A nanobody against a helical face of a RidA family protein

How can a few antibody loops hold on to a surface that is partly oily and partly charged? That was the problem posed by this site on a RidA family protein from Flavobacterium sp. Leucines and aromatic rings lay among glutamates, asparagines and lysine, mostly on helices, so a binder had to cover the hydrocarbon while accommodating the polar groups beside it. All structures and binding effects here were computed rather than measured.

The target sequence: MSNRKFITTGVNIPKTSAPISQAVVAGNYCHISGQISVDSEGKFIDGTIEEQTELAFNNLLAVLKKTGFSINEIVFIDIAFTNLKDLEFVNPYFDSLFEVARKPARTIYQAAALPAGAKIKVMAIAIKDNI

The starting nanobody: EVQLVESGGGLVQAGGSLRLSCAASGRSISRFFMGWFRQAPGKERTFVARIIGTVDYTYYADSVKGRFTISRDNAKNTVYLQMNSLKPEDTAIYYCAAKGFFSRSRGYEYWGQGTQVTVSS

Predicted starting complex, target first:
């Protein structure tokens, strides 16, 4: 049997017509597709950077929950912005999301555009603790 | 401003259950990190559980995983801690705490007065 698991649907996981899995679990590793400010039906919800950050991360957390990995098992976060100045508004949320001793590695960049005109897109990689 | 009031503490025998409530007022808890902490006699306050986001993502200290469940009811502006399979080492004052999603505070900003949980052997 393959030890890979492809997550495409689940409670609170946004529907998508894109040709992707929302997450792929391979052994102890989990790759979560980039999430933007969409509701559960996949409809883009425009708003301030704070509103879009909240929904994008809620989508990331919904996918993570389905995989069985915990937030403390996230080892890498990629955050793309369309305006890099928005990082200052996101950092307090990000800081509070993770325990001080387990903050993940992170990359930050400004993209020319994001899907649906989103202000922020977030993806994660998690590794299962041997517990 | 947010005010937090815990209730539901008491004396219970080992193996028993209690449900703690944290009633919030002043502001809706829907956009806060909400958590439970506890302080045993002579010890520092420690993390127990938290709940975040509109998807109610939960996270627990290792010592309570599988036994405790945090939840919330946005209509009642209330957070709960269901405590099952209680052990004497769970004896502590339990505190509810809140931090706004985008607050620049280093820690939780708002704290209740606490409710005592005592687990007898």
């Amino acid at each position: 049997m393959s030890n890979r698991k492809f997550i495409t649907t689940g409670v609170n996981i946004p529907k998508t017509s894109a040709p992707i899995s929302q997450a792929v679990v391979a052994g102890n590793y989990c790759h979560i597709s980039g999430q933007i400010s969409v509701d559960s039906e996949g409809k883009f919800i425009d708003g301030t950077i704070e509103e879009q950050t909240e929904l994008a991360f809620n989508n990331l957390l919904a996918v993570l929950k389905k995989t069985g990995f915990s937030i403390n098992e996230i080892v890498f976060i990629d955050i793309a912005f369309t305006n890099l100045k928005d990082l200052e508004f996101v950092n307090p949320y990000f800081d509070s999301l993770f325990e001080v001793a387990r903050k993940p590695a992170r990359t930050i960049y400004q993209a020319a555009a994001l899907p649906a005109g989103a202000k922020i897109k977030v993806m994660a990689i998690a590794i299962k603790d041997n517990i | 401003e947010v005010q937090l009031v815990e209730s539901g503490g008491g004396l219970v025998q080992a193996g028993g259950s209690l449900r703690l409530s944290c009633a919030a007022s002043g502001r809706s808890i829907s956009r806060f990190f909400m958590g439970w902490f506890r302080q045993a006699p002579g010890k520092e306050r420690t993390f127990v559980a938290r709940i975040i986001g509109t998807v109610d993502y939960t996270y627990y200290a290792d010592s309570v995983k599988g036994r405790f469940t945090i939840s919330r009811d946005n209509a009642k502006n209330t957070v709960y801690l269901q405590m099952n399979s209680l052990k004497p080492e769970d004896t502590a004052i339990y505190y509810c705490a809140a931090k706004g999603f985008f607050s620049r505070s280093r820690g939780y900003e708002y704290w209740g007065q606490g409710t005592q949980v005592t687990v007898s052997s």

Residues were numbered sequentially along each chain, without an antibody numbering scheme. In the starting model, the binder's CDR1 touched target E54, Y93, S96 and L97, its CDR2 ran from target L61 and K65 across to E99, and its CDR3 gathered around target Y93. Every substitution was made in the binder, and each mutant was compared with the parent sequence, meaning the best design up to that point.

We began with F101L in CDR3, which was predicted to boost binding. Leucine lay against target E54 and Y93, just as phenylalanine had, so the contacts did not explain the gain. Perhaps the smaller, nonaromatic side chain fitted that space more comfortably. L101 became part of the parent sequence.

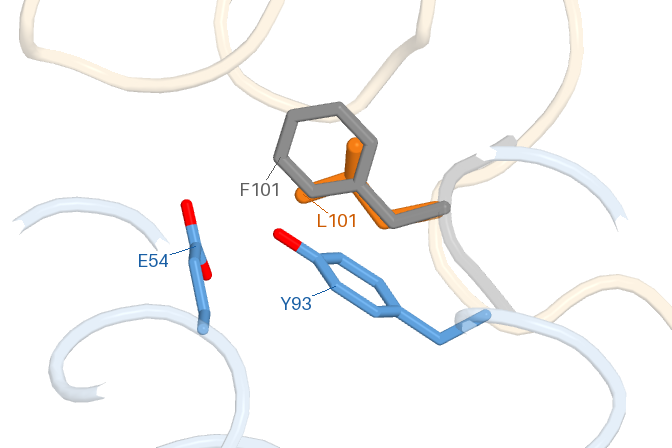
F101L beside target E54 and Y93, with the old side chain in gray, the new one in orange and target residues in blue. Here and below, any dashes link polar atoms that lie close in one sampled model; the text follows the consensus of the predictions, so the two can differ.

The next mutant paired I52V with Y57F in CDR2, and together they were predicted to boost binding. Binder position 52 only grazed target I71 and L97, before and after. Position 57 gave up a hydrogen bond to the backbone of target I71, but its ring stayed on L61, L64, K65 and I71 and now reached S70. A plain ring plausibly suited this largely hydrocarbon patch, although neighboring contacts also shifted and neither substitution could be credited alone. Both were carried forward.

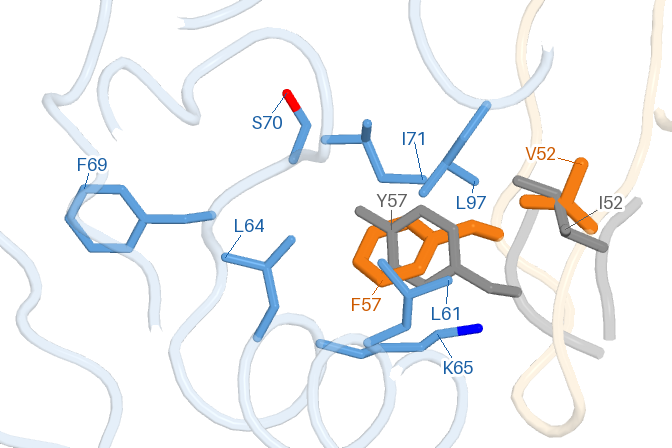
Y57F and I52V with target L61, L64, K65, S70, I71 and L97.

F33Y, in CDR1, was predicted to diminish binding sharply. Phenylalanine had rested on target Y93, S96 and L97. Tyrosine kept the last two, but traded packing on Y93 for a hydrogen bond to its backbone. That bond may not have repaid the cost of fitting and desolvating a hydroxyl. F33 stayed.

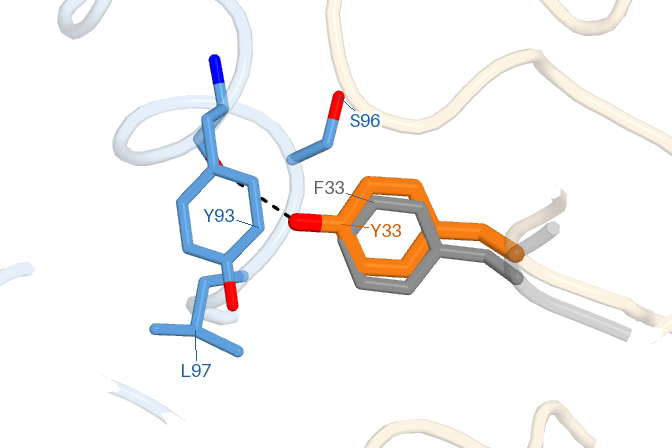
F33Y with target Y93, S96 and L97.

With R50T in CDR2, the prediction was for diminished binding. The long arginine had donated hydrogen bonds to the backbone of target S96 and L97, whereas threonine, presumably too short, made no lasting contact. A new salt bridge between binder R104 and target E88 did not make up the difference, and R50 was retained.

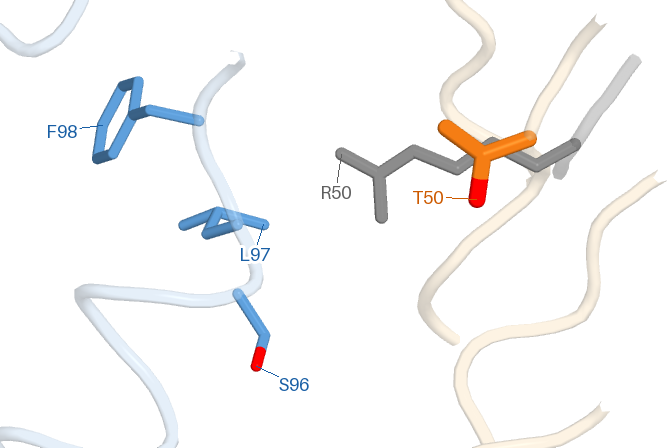
R50T with target S96, L97 and F98.

Combining F33K in CDR1 with V55T in CDR2 was predicted to diminish binding greatly. In the parent sequence, F33 covered target Y93, S96 and L97, while V55 touched target N12, A62 and K65. The mutant could not be placed reliably on the target. Both substitutions made a nonpolar contact more polar, and either might have been responsible, so neither was kept.

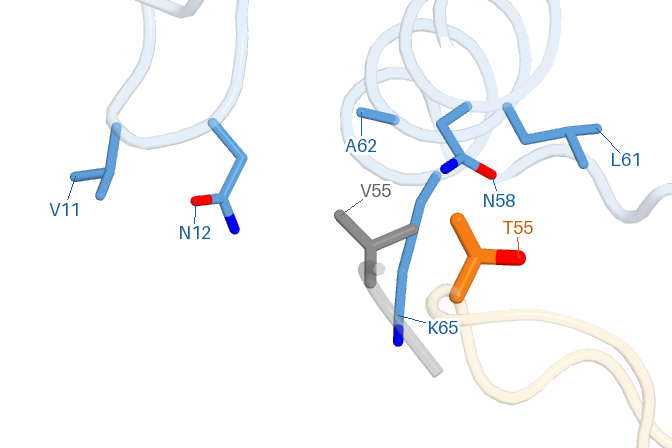
V55T with target N12, N58, L61, A62 and K65.

F102L, in CDR3, was also predicted to diminish binding by a wide margin. The phenylalanine had spanned target E50, T53, E54 and Y93, while leucine touched only E50 and E51. The swap that had helped one position earlier did not transfer, probably because this spot needed a broad ring to reach Y93. The parent sequence kept F102.

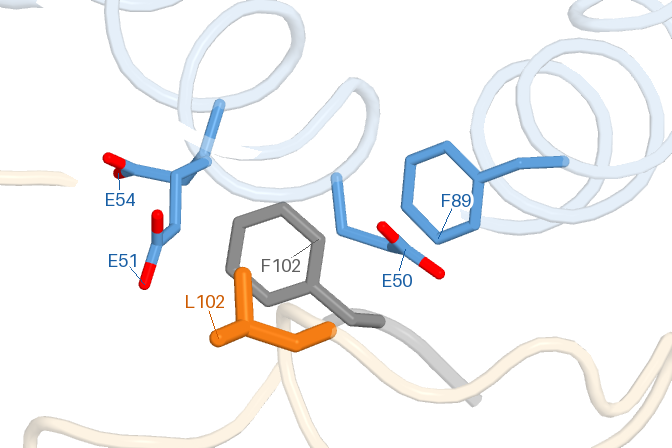
F102L with target E50, E51, E54 and F89, the old binder laid onto the new pose.

For R31F in CDR1 together with F57L in CDR2, the model predicted greatly diminished binding. Binder R31 had only brushed target E54, and phenylalanine there found no stable partner. At position 57, leucine held on to target I71 but lost L61, L64, K65 and S70. That shrunken footprint was a plausible cause, though the pair could not be separated. Both were discarded.

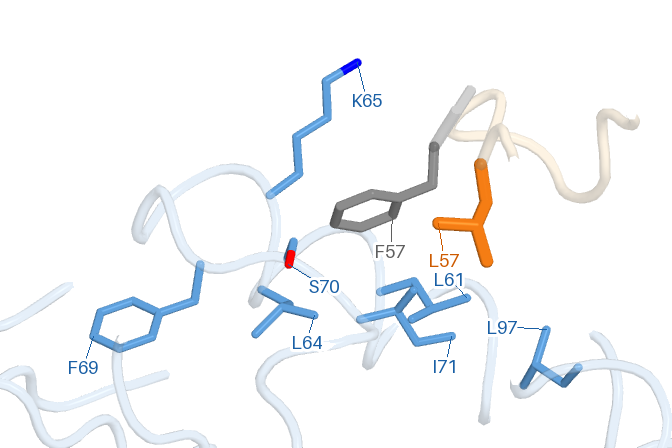
F57L with target L61, L64, K65, S70 and I71.

T54G in CDR2 was predicted to boost binding. Threonine had leaned on target N58, whereas glycine hydrogen-bonded to it through the binder's backbone. Further along, binder R50 switched one backbone partner from target L97 to F98, and binder Y59 gained packing on F98. Removing the branched side chain may have let the loop settle differently. G54 joined the parent sequence.

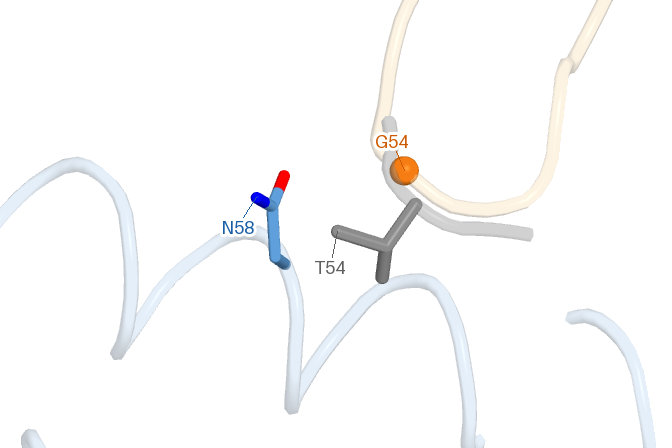
T54G beside target N58.

The mutant carrying R31E in CDR1 and S103N in CDR3 was predicted to diminish binding severely. In the current parent sequence, R31 formed a salt bridge with target E54, and S103 scarcely reached target P92. No dependable complex emerged for the mutant. Repulsion between two glutamates was a reasonable suspicion, but the asparagine could also have contributed. Neither was adopted.

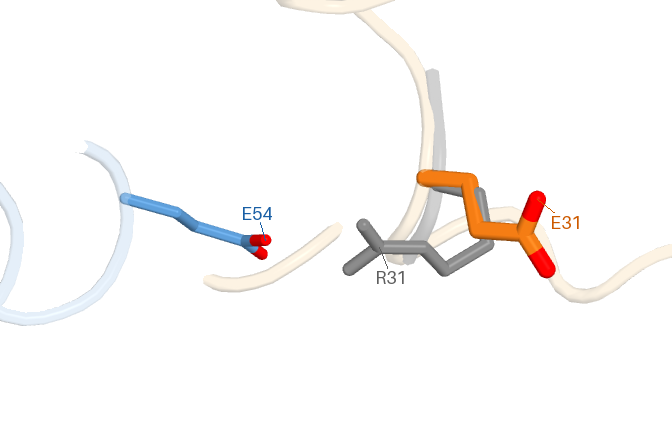
R31E near target E54, with the mutant laid onto the earlier design's pose.

Back in CDR3, F102R was predicted to diminish binding drastically. Arginine might have seemed a match for target E50 and E54, yet the model found no convincing way to dock this mutant. As with leucine, the likely problem was losing the ring that lay across those glutamates, T53 and Y93. Nearby acids did not necessarily call for a positive charge, and F102 remained.

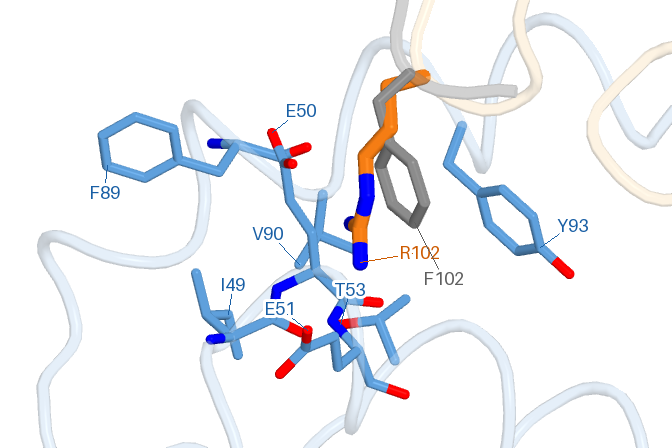
F102R with target E50, E51, T53, F89 and Y93, the mutant laid onto the earlier design's pose.

E109D, in CDR3, left predicted binding essentially unchanged. Neither acid made a persistent contact with the target, so shortening the side chain had little to disturb. The parent sequence stood.

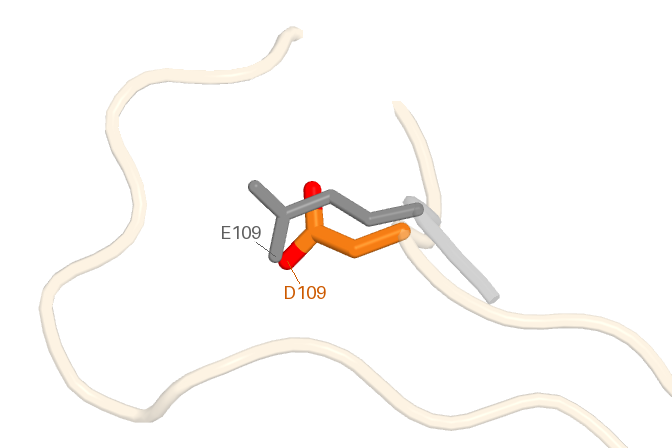
E109D, with no target residue close enough to be drawn.

R104K, in the same loop, was predicted to make little difference to binding. Lysine lost the arginine's hydrogen bond to the backbone of target E88 but still packed against P92. That bond therefore seemed dispensable, though with no advantage to lysine, R104 was kept.

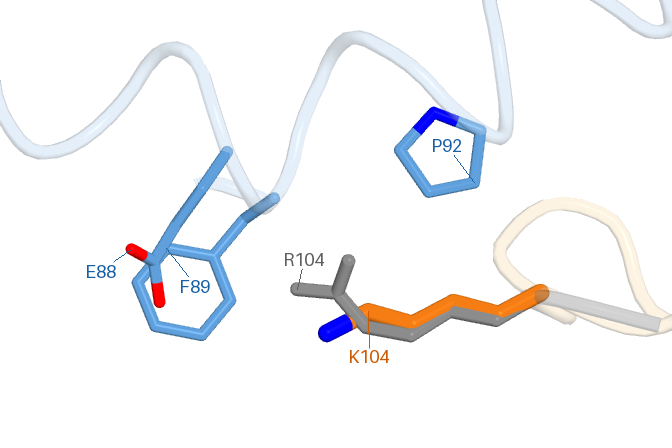
R104K with target E88, F89 and P92.

Y59S in CDR2 brought a prediction of strongly diminished binding. Tyrosine had packed against target I71, N72, F98 and E99 while hydrogen-bonding to the backbone of L97. Serine made only glancing contact with I71 and E99. A hydroxyl was apparently of little use without the ring that covered this loop surface and gave it reach. Y59 stayed.

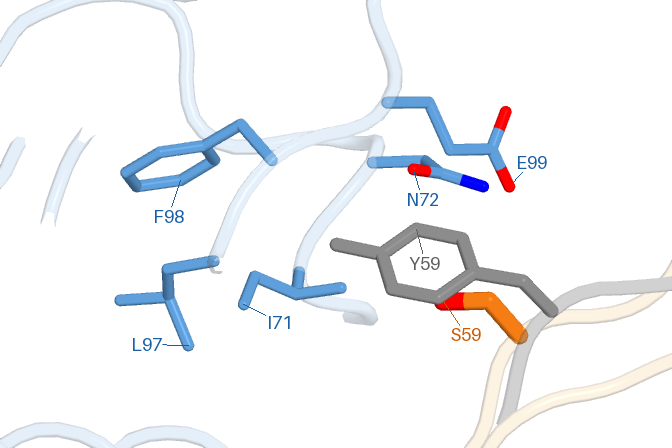
Y59S with target I71, N72, L97, F98 and E99.

Predicted binding hardly moved with R106K in CDR3. Neither side chain engaged the target steadily, and the positive charge was preserved. The substitution was not taken forward.

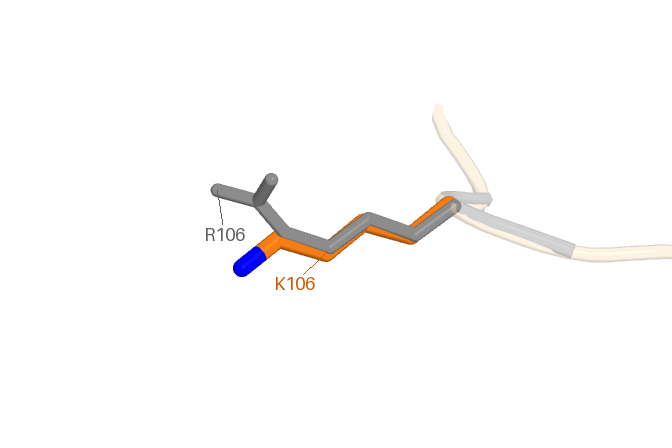
R106K, with no target residue near enough to be shown.

L101Y, in CDR3, was predicted to diminish binding substantially. Tyrosine touched the same target residues as leucine, E54 and Y93, but CDR2 lost its hold on target N58 and F98. Since leucine had also outperformed phenylalanine, a bulky ring here may have shifted how the whole nanobody sat. L101 was retained.

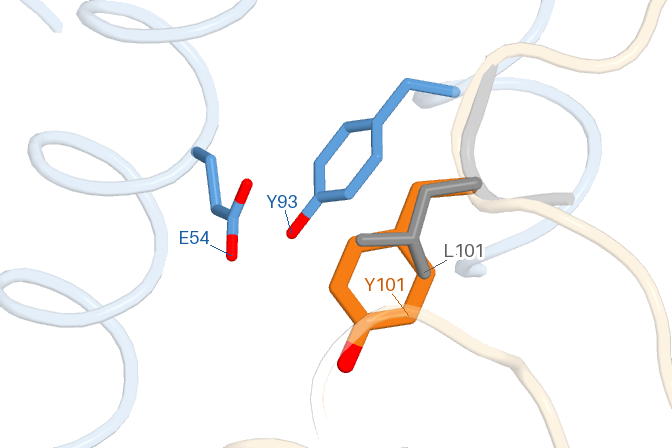
L101Y with target E54 and Y93.

F57D in CDR2 was predicted to diminish binding markedly. Of the ring's partners, target L61, L64, K65, S70 and I71, aspartate kept only I71, and it formed no salt bridge with K65. A short, charged group seemed poorly suited to covering this patch. Like the earlier leucine, it lacked the ring's breadth, and F57 remained.

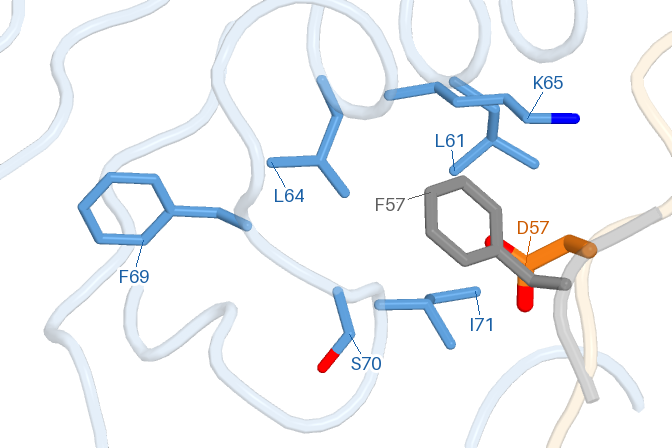
F57D with target L61, L64, K65, S70 and I71.

G54F in CDR2 was predicted to leave binding about the same. The backbone hydrogen bond to target N58 gave way to packing on target N12 and N58, perhaps an even trade. There was evidently room for a large side chain, so glycine's advantage over threonine was unlikely to be a matter of size alone. The parent sequence kept G54.

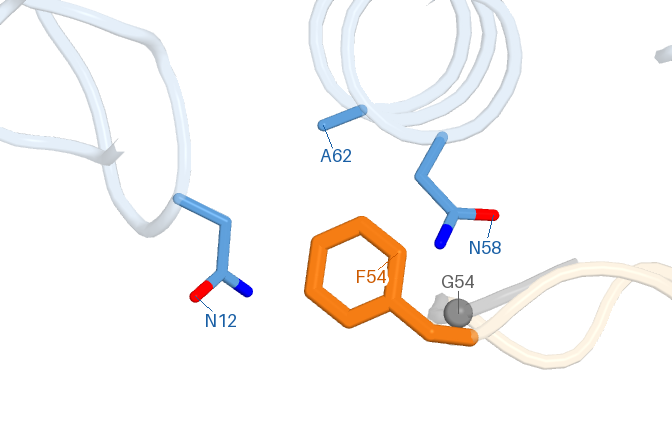
G54F with target N12, N58 and A62.

S103G, in CDR3, was predicted to diminish binding considerably. Serine and glycine both just skimmed target P92, so local contacts offered no explanation. CDR2 did lose contacts with target K65, N72 and F98, and glycine may have loosened the loop that presented binder L101 and F102. S103 was kept.

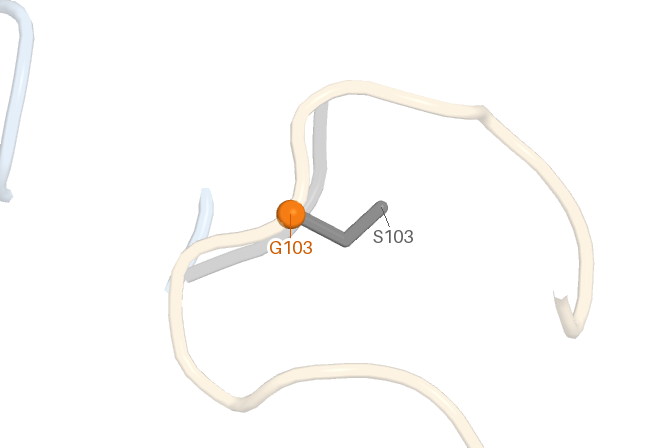
S103G, with no target residue close enough to be drawn.

The best design overall thus carried I52V, T54G, Y57F and F101L. It had a confidently modelled interface and was predicted to bind far better than the starting nanobody.

Its sequence: EVQLVESGGGLVQAGGSLRLSCAASGRSISRFFMGWFRQAPGKERTFVARIVGGVDFTYYADSVKGRFTISRDNAKNTVYLQMNSLKPEDTAIYYCAAKGLFSRSRGYEYWGQGTQVTVSS

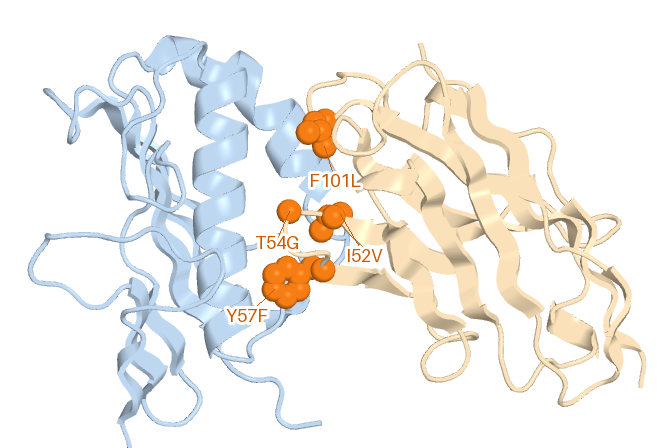
The whole final complex, with the target in pale blue, the binder in pale orange and the side chains that differ from the start as orange spheres.

So what did this target want? The predictions favored four aromatic binder residues: F33 on target Y93, S96 and L97; F57 on the patch from target L61 to I71; Y59 against target I71, N72, F98 and E99; and F102 across target E50, T53, E54 and Y93. Beside them, they favored leucine over a ring at binder position 101, a long hydrogen-bond donor in R50 to reach the target backbone, and serine over glycine at 103. Binder position 54 did well with glycine or phenylalanine, and 104, 106 and 109 tolerated conservative swaps. Binder R31, V52 and V55 were only varied in pairs, so their individual preferences remained uncertain.

The predictions argued against shrinking the rings at 57, 59 and 102, putting tyrosine at 33 or 101, or placing charges at 57 or 102 simply because an opposite charge lay nearby. On this mixed surface, they favored broad, well-fitted packing, supported by hydrogen bonds to the target's backbone.